The target is a DUF4248 domain-containing protein from Prevotellaceae.

Target sequence: MSIKNQSTTDAQTSPAMGRTELAQHYFPYIQPQNAWQKLRALLRDEPALAYLTTLRRRTFLPNEVNMIFQHLGRP

Starting nanobody, numbered sequentially: QVQLQESGGGLVQAGGSLRLSCAASGSTDGINYMGWYRQAPGKEREFVAGIGSDGNTNYADSVKGRFTISRDNDTVYLQMNSLKPEDTAVYYCAARVIYRGPDTEITRYWGQGTQVTVSS

Modelled complex:
């Protein structure tokens, strides 16, 4: 039974996400602040992502979350 | 625990093409992302292109439309077309591995680099 379909193209939709929340997806078994510090170090070390460590807001937008996943790998 | 070997660099005239390869060996099961970076003399290393285990790709703006990254198992390729003198650099392959567990580790491994020189 083939159903041709509707949302065939959106492979990279991620929600906006708090920076500590995203960090905990990578590092789920340590304290949230420590998870953020580890993620921050990874972001700073990746040339395409380093600018994310200088943002004044504490939330990553959907495209920023997607960029993090693309460069670091999905959690 | 992961070794990366680049190949395919060389000298090419402006407008030409070159294909780089990067073969991963060792404990490759956990490779979550592979990519290419480059560093010209006197400049900082910059991201060029990358491909995730899900097949999604991304590119630096300076190479979009000219470079194509692809992956076949543990080998990643960079097809470089319409080369310009400003593409001259040492190109480095990199792989990221996530070691999941009670104390997750995310580690990046580098190749030794391959020289690409584009003459005008």
């Amino acid at each position: 039974m083939s159903i041709k379909n509707q949302s065939t193209t959106d492979a990279q939709t991620s929600p906006a996400m708090g920076r500590t929340e995203l960090a905990q997806h990578y590092f789920p078994y340590i304290q949230p602040q420590n998870a953020w510090q580890k993620l921050r170090a990874l972001l700073r070390d990746e040339p395409a992502l380093a600018y994310l460590t200088t943002l004044r807001r504490r939330t990553f937008l959907p495209n920023e979350v997607n960029m993090i996943f693309q460069h670091l790998g999905r959690p | 625990q992961v070794q990366l070997q680049e190949s395919g660099g060389g000298l090419v005239q402006a407008g030409g093409s070159l294909r780089l390869s990067c073969a991963a060996s060792g404990s490759t099961d956990g490779i979550n992302y592979m990519g290419w970076y480059r560093q010209a003399p006197g400049k900082e290393r910059e991201f060029v292109a990358g491909i995730g285990s899900d097949g999604n790709t991304n590119y630096a703006d300076s190479v979009k439309g000219r470079f194509t990254i692809s992956r076949d198992n543990d080998t990643v390729y960079l097809q470089m077309n319409s080369l310009k003198p400003e593409d001259t650099a040492v190109y480095y392959c990199a792989a990221r591995v996530i070691y999941r567990g009670p104390d997750t580790e995310i580690t990046r491994y580098w190749g030794q680099g391959t020289q690409v020189t584009v003459s005008s």

All structures and binding effects described here come from computation, not from measurement.

What do Y33V and I106L do to the starting binder? Y33, in CDR1, rests against target Q70 and H71, and I106, in CDR3, against target Y26, F27 and L42.

Prediction: The mutant is expected to be a much stronger binder and becomes the parent. L106 keeps the same hydrophobic partners, V33 only grazes the target, and binder D103 gains a salt bridge with target K38. Shedding bulk at 33 may let the binder settle better, but neither mutation is tested alone.

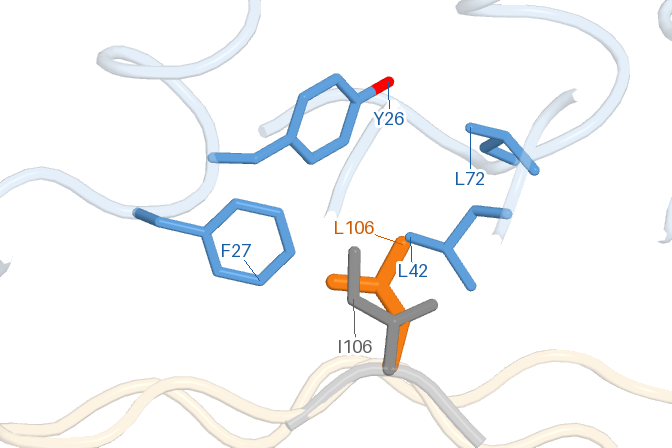
I106L beside target Y26, F27, L42 and L72, with the old side chain gray, the new one orange and target residues blue. Here and below, any dashes link polar atoms that lie close in one sampled model; the description keeps to bonds found in a majority of the models.

How does the parent respond to N56S and R108G? N56, in CDR2, hardly reaches target A11 and Q12. R108, in CDR3, forms salt bridges with target D45 and E46 and a hydrogen bond to the D45 backbone.

Prediction: Predicted affinity decreases sharply. Neither new residue holds a steady contact, and binder D103 loses target K38. The likelier cause is removing a positive charge from beside the acidic pair.

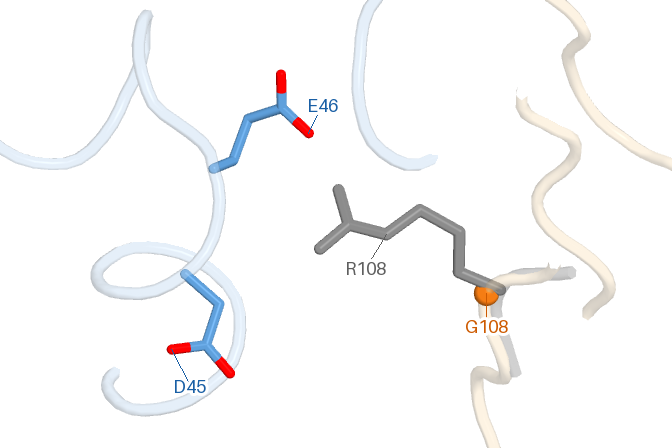
R108G with target D45 and E46.

What about N56M and N58K, both in CDR2? N56 is at the fringe of the interface, while N58 lies against target Q70 and hydrogen-bonds to H71.

Prediction: The pair is expected to hurt badly. Both new side chains touch target Q70, but the hydrogen bond to H71 disappears. Lysine may suit this spot poorly, though methionine could share the blame.

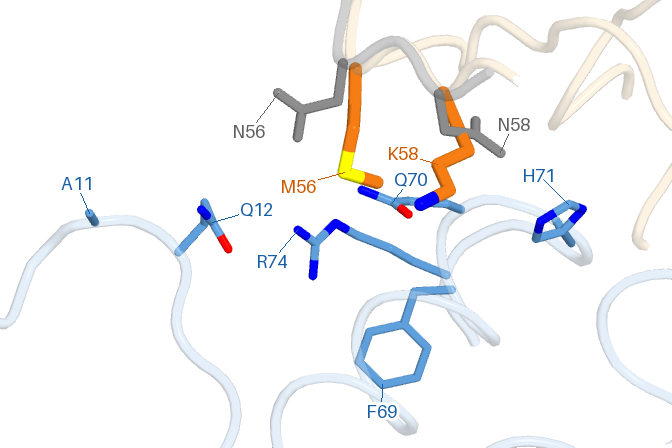
N58K and N56M with target A11, Q12, Q70 and H71.

Suppose CDR3 takes P102V and R108Y. P102 just brushes target Y29, and R108 pairs with target D45 and E46. What follows?

Prediction: This mutant is expected to be a far weaker binder, and the model cannot place it reliably on the target. Tyrosine cannot form arginine's salt bridges, and losing proline may also loosen the loop.

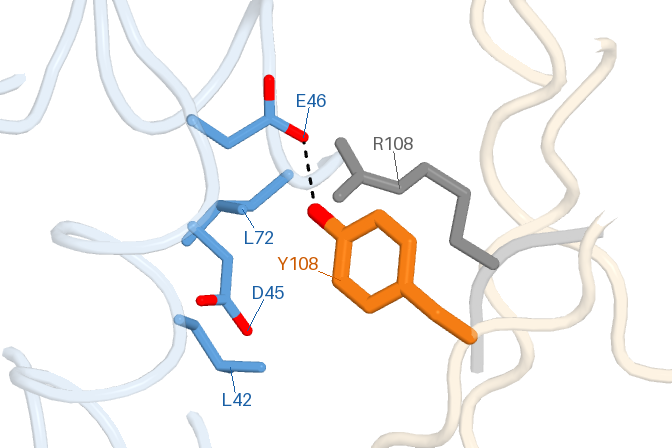
R108Y with target L42, D45, E46 and L72.

How do R96M and T104Y fare in CDR3? R96 forms a salt bridge with target E46, hydrogen-bonds to the H71 backbone and touches L72. T104 leans on target F27.

Prediction: There is a large decrease in predicted affinity. Y104 spreads across target Y26, F27, P28 and Y29, but M96 retains only L72. Binder D103 also loses target K38, and binder R108 its bond to the target D45 backbone. The added aromatic contact apparently cannot repay these polar losses.

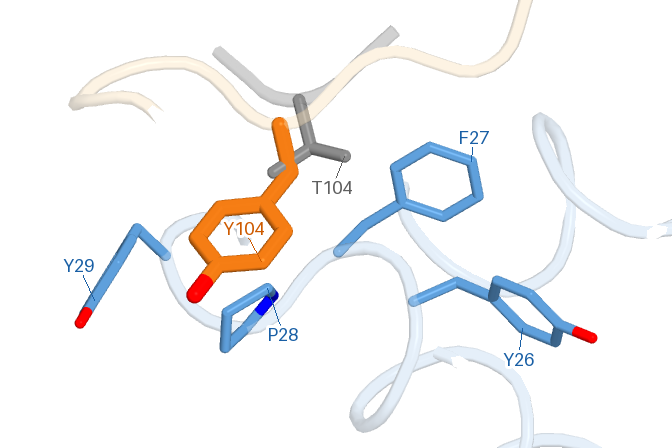
T104Y with target Y26, F27, P28 and Y29.

What happens with N32Q and R108W? N32, in CDR1, sits against target G73 and hydrogen-bonds to the R74 backbone. R108 faces the target's acidic D45 and E46.

Prediction: The mutations are expected to hurt severely, and no dependable binding arrangement emerges. Removing the charge at 108 is again a plausible cause, so the effect of the longer glutamine stays unclear.

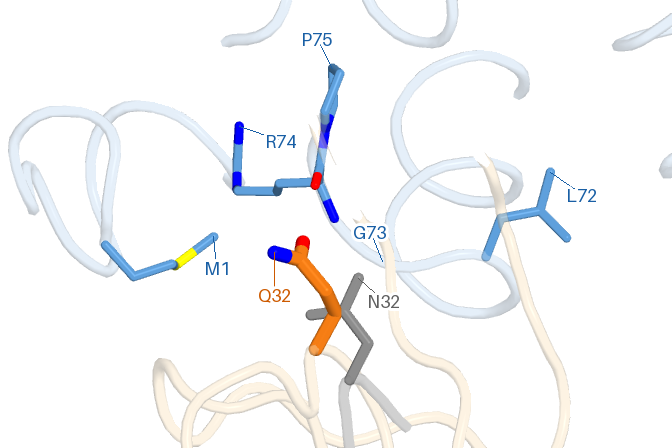
N32Q with target L72, G73, R74 and P75.

Where do I98R and R100H, both in CDR3, lead? I98 lightly touches target Y26, R74 and P75, while R100 hydrogen-bonds to the backbone of R74 and P75, the end of the target chain.

Prediction: Predicted affinity decreases. R98 lies against target P75 and bonds to its backbone, but H100 has no lasting contact. Binder L106 gains target L72, while binder D103 and T104 lose target K38 and F27. Arginine at 98 seems not to make up for its absence at 100.

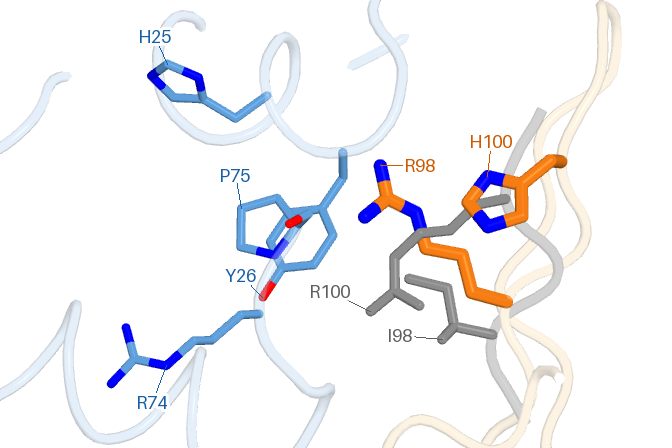
I98R and R100H with target Y26, R74 and P75.

And if the mutations are R100E and P102L? R100 holds the backbone of target R74 and P75, and P102 scarcely meets target Y29.

Prediction: A weaker binder is expected. L102 now rests on target Y29, but E100 finds no stable partner, and the bridge from binder D103 to target K38 goes. Glutamate cannot donate hydrogen bonds to backbone oxygens, which probably matters here.

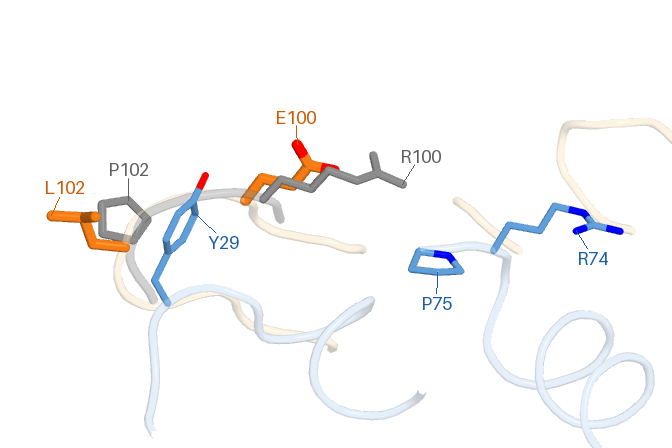
R100E and P102L with target Y29, R74 and P75.

What is the effect of R96Y with G101E? R96 engages target E46, H71 and L72, while G101, also in CDR3, only skims target Y29.

Prediction: Predicted affinity decreases steeply. Y96 hydrogen-bonds to target E46 and lies against H71 and L72, while E101 makes no steady contact. Binder N32 and L106 gain target L72, binder E105 replaces D103 at target K38, and binder R100 loses target P75. Since tyrosine stays well engaged, the loop may be missing its flexible glycine.

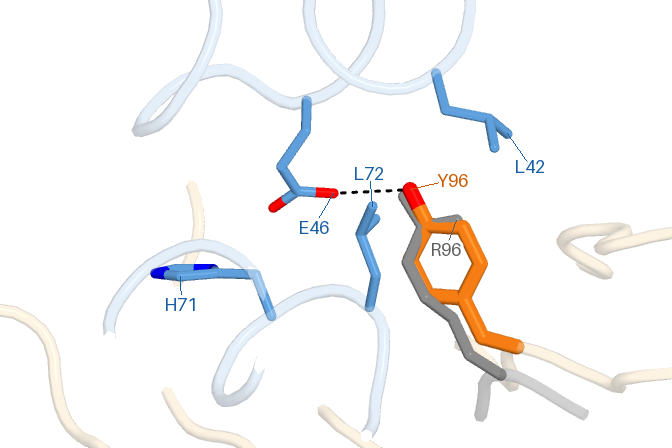
R96Y with target L42, E46, H71 and L72.

How does R96Y do alongside L106V? R96 spans target E46, H71 and L72, and L106 covers target Y26, F27 and L42.

Prediction: The mutant is expected to be a much weaker binder, with its position on the target left uncertain. Valine may be too short for the hydrophobic patch, although no contacts are available to confirm this.

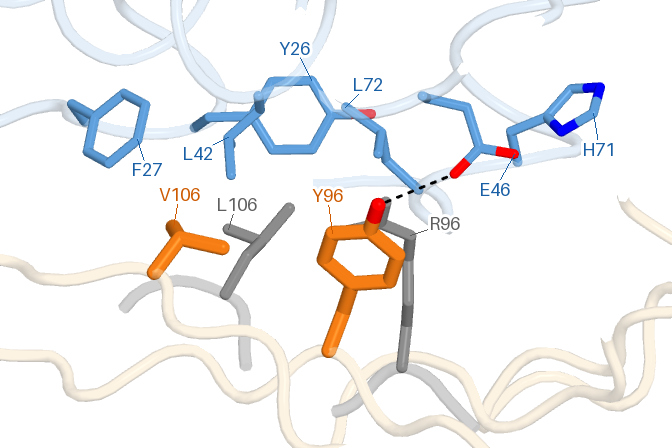
R96Y and L106V with target Y26, F27, L42, E46, H71 and L72.

What comes of R96Y together with I98M? R96 has its salt bridge to target E46 and its contacts with H71 and L72. I98 makes only glancing contact with target Y26, R74 and P75.

Prediction: Predicted affinity increases, and this mutant becomes the parent. Y96 hydrogen-bonds to target E46 and presses on H71 and L72, while M98 settles against Y26 and P75. Binder N32 and L106 gain target L72, binder E105 takes over target K38 from D103, and binder R108 loses its salt bridge to target D45. The flexible methionine plausibly fills space that isoleucine left open. The differing outcomes with R96Y show how much its partner mutation matters.

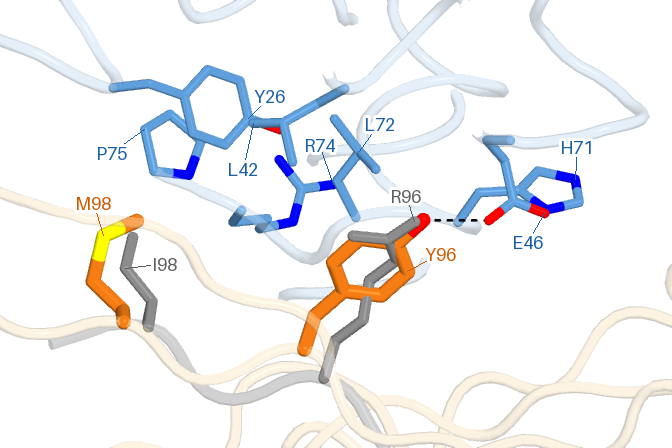
R96Y and I98M with target Y26, E46, H71, L72 and P75.

How does this parent take D54N and R100H? D54, in CDR2, is marginally in touch with target R74, and R100 hydrogen-bonds to the target P75 backbone.

Prediction: The pair is expected to hurt. N54 remains peripheral, and H100 lets go of the target. Histidine probably lacks arginine's reach, and neutralizing D54 may also weaken attraction to target R74.

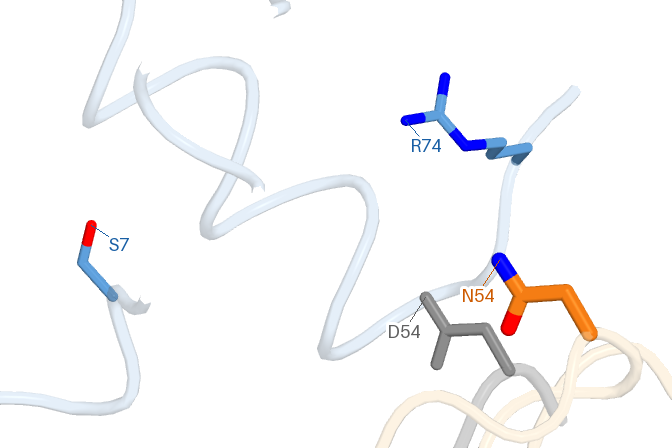
D54N with target S7 and R74.

What do N58V and L106I bring? In this parent N58 touches target Q70, and L106 contacts target Y26, F27, L42 and L72.

Prediction: Predicted affinity is about unchanged, and the parent is kept. V58 adds contact with target H71, while I106 gives up L72. Elsewhere, binder V33 gains target H71, binder R108 regains its bridge to target D45, and binder N32 loses its bond to target L72. Gains and losses may simply cancel.

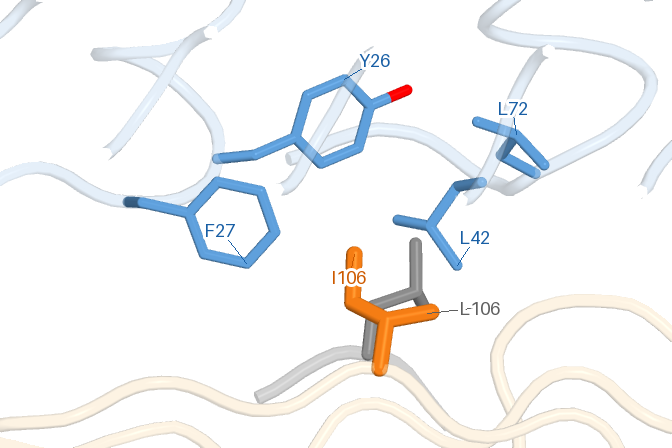
L106I with target Y26, F27, L42 and L72.

Consider Y96S with L106P. Y96 bonds to target E46 and lies on H71 and L72, next to the hydrophobic patch that L106 covers. What results?

Prediction: A far weaker binder is expected, and the modelled complex is unreliable. Both mutations remove bulk from the heart of the interface, and proline may distort the CDR3 backbone as well.

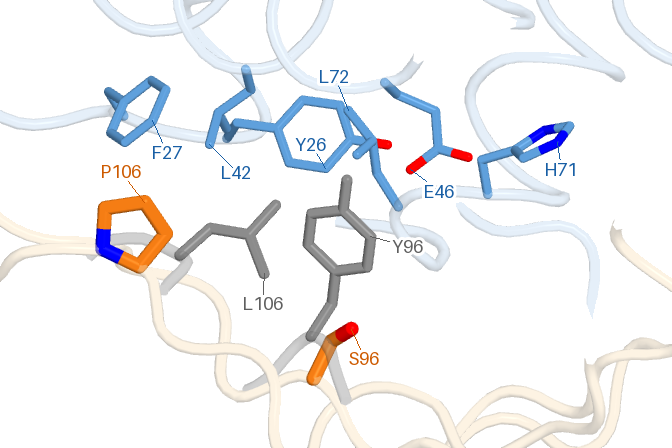
L106P and Y96S with target Y26, F27, L42, E46, H71 and L72.

What if V33A accompanies Y96R, a return to the starting residue? V33 now sits against target L72, and Y96 contacts target E46, H71 and L72.

Prediction: Predicted affinity decreases greatly. R96 restores the salt bridge with target E46 and keeps L72 but loses H71, while A33 hardly touches the target. Binder R108 trades close contact with target D45 for a salt bridge. The thinner cover over target H71 and L72 is a likely cause.

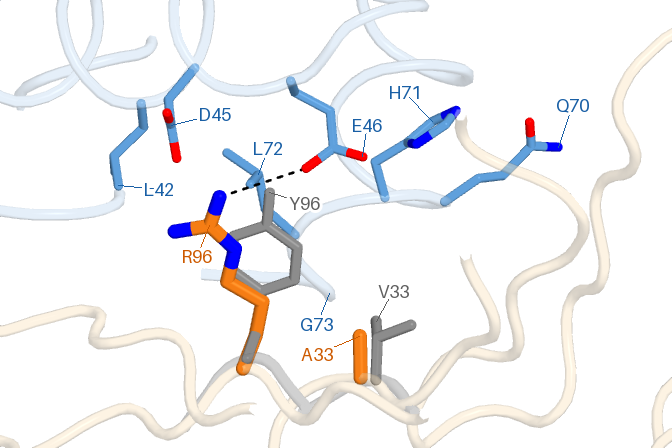
Y96R and V33A with target E46, H71, L72 and G73.

How do V33L and E105R play out? V33 touches target L72, and E105, in CDR3, forms a salt bridge with target K38.

Prediction: They are expected to hurt considerably. L33 extends over target H71, L72 and G73, and binder R108 bridges to target D45, but R105 merely brushes target F27. Replacing attraction to target K38 with a like charge probably outweighs those gains.

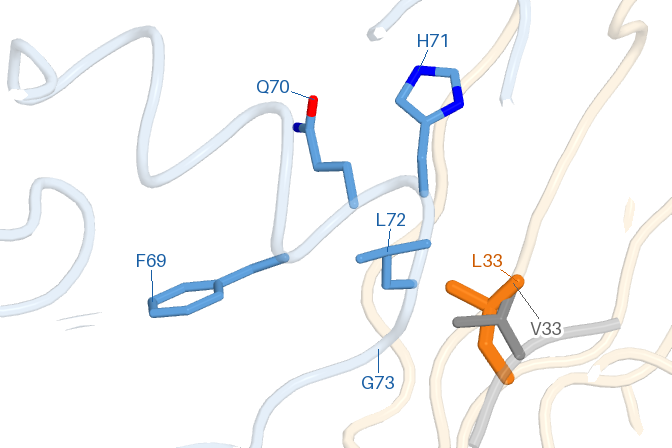
V33L with target H71, L72 and G73.

And V33A with E105I? The parent's V33 again meets target L72, and its E105 pairs with target K38.

Prediction: The mutant is expected to be a much weaker binder. A33 still touches target L72, binder N32 gains a bond to the target G73 backbone and binder R108 a bridge to target D45, yet I105 has no steady partner. Even an uncharged replacement accompanies a large loss, suggesting that the bridge to K38 matters, though position 33 changes too.

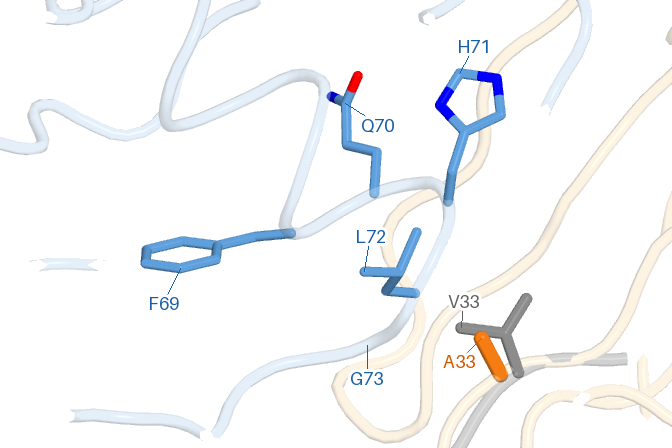
V33A with target H71, L72 and G73.

What is the outcome of N58F and M98R? N58 lies against target Q70, and M98 against target Y26 and P75.

Prediction: Predicted affinity decreases. F58 adds target H71, and R98 keeps methionine's partners while bonding to the target Y26 backbone. However, binder N32 and V33 both lose target L72, with V33 shifting to H71. The larger side chains may nudge CDR1 out of place, but the contacts give no clear explanation.

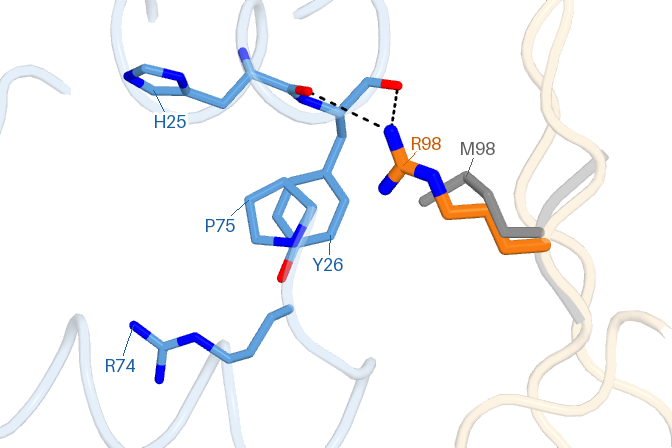
M98R with target Y26, R74 and P75.

How does the parent handle V33L and Y96F? V33 rests on target L72, and Y96 lies over target H71 and L72 while hydrogen-bonding to E46.

Prediction: A large decrease in affinity is predicted, with no trustworthy placement of the binder. Phenylalanine lacks the hydroxyl that bonds to target E46, and leucine may crowd position 33. Either could be responsible.

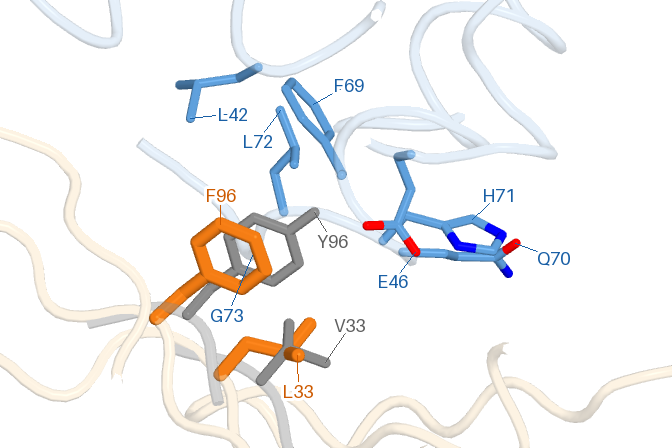
V33L and Y96F with target E46, H71, L72 and G73.

The best design overall carries Y33V, R96Y, I98M and I106L. It has a confidently modelled interface and is expected to be a much stronger binder than the starting nanobody.

Final sequence: QVQLQESGGGLVQAGGSLRLSCAASGSTDGINVMGWYRQAPGKEREFVAGIGSDGNTNYADSVKGRFTISRDNDTVYLQMNSLKPEDTAVYYCAAYVMYRGPDTELTRYWGQGTQVTVSS

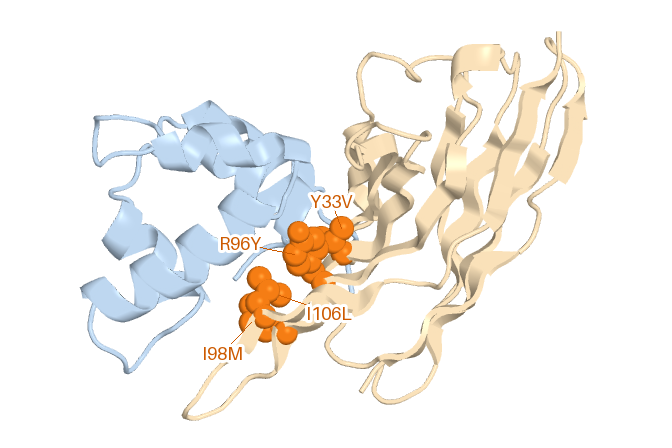
The whole final complex, with the target pale blue, the binder pale orange and side chains that differ from the start as orange spheres.

The predictions favor a binder that covers the target's hydrophobic Y26, F27, L42 and L72 while satisfying the charges around them. Because the mutations come in pairs, preferences at single positions are inferences. Binder position 106 suits leucine or isoleucine, and 98 a flexible nonpolar methionine between target Y26 and P75. Position 96 needs a large side chain with a polar tip for target E46: arginine serves, and tyrosine is favored when paired with M98. Position 33 does best with a compact valine beside target L72.

Around this core, the predictions favor keeping binder R108 for target D45 and E46, E105 for target K38, and R100 and N32 for the backbone at the target's C-terminal end. Framework Y37 and F47, never mutated here, meet target E46 and H71, respectively. The changes to avoid are those that remove these charged partners, strip the polar tip from 96, put valine or proline at 106, or place arginine at 98. Extra contact from bulkier residues at 56, 58, 102 or 104 brings no predicted gain in the pairs tried.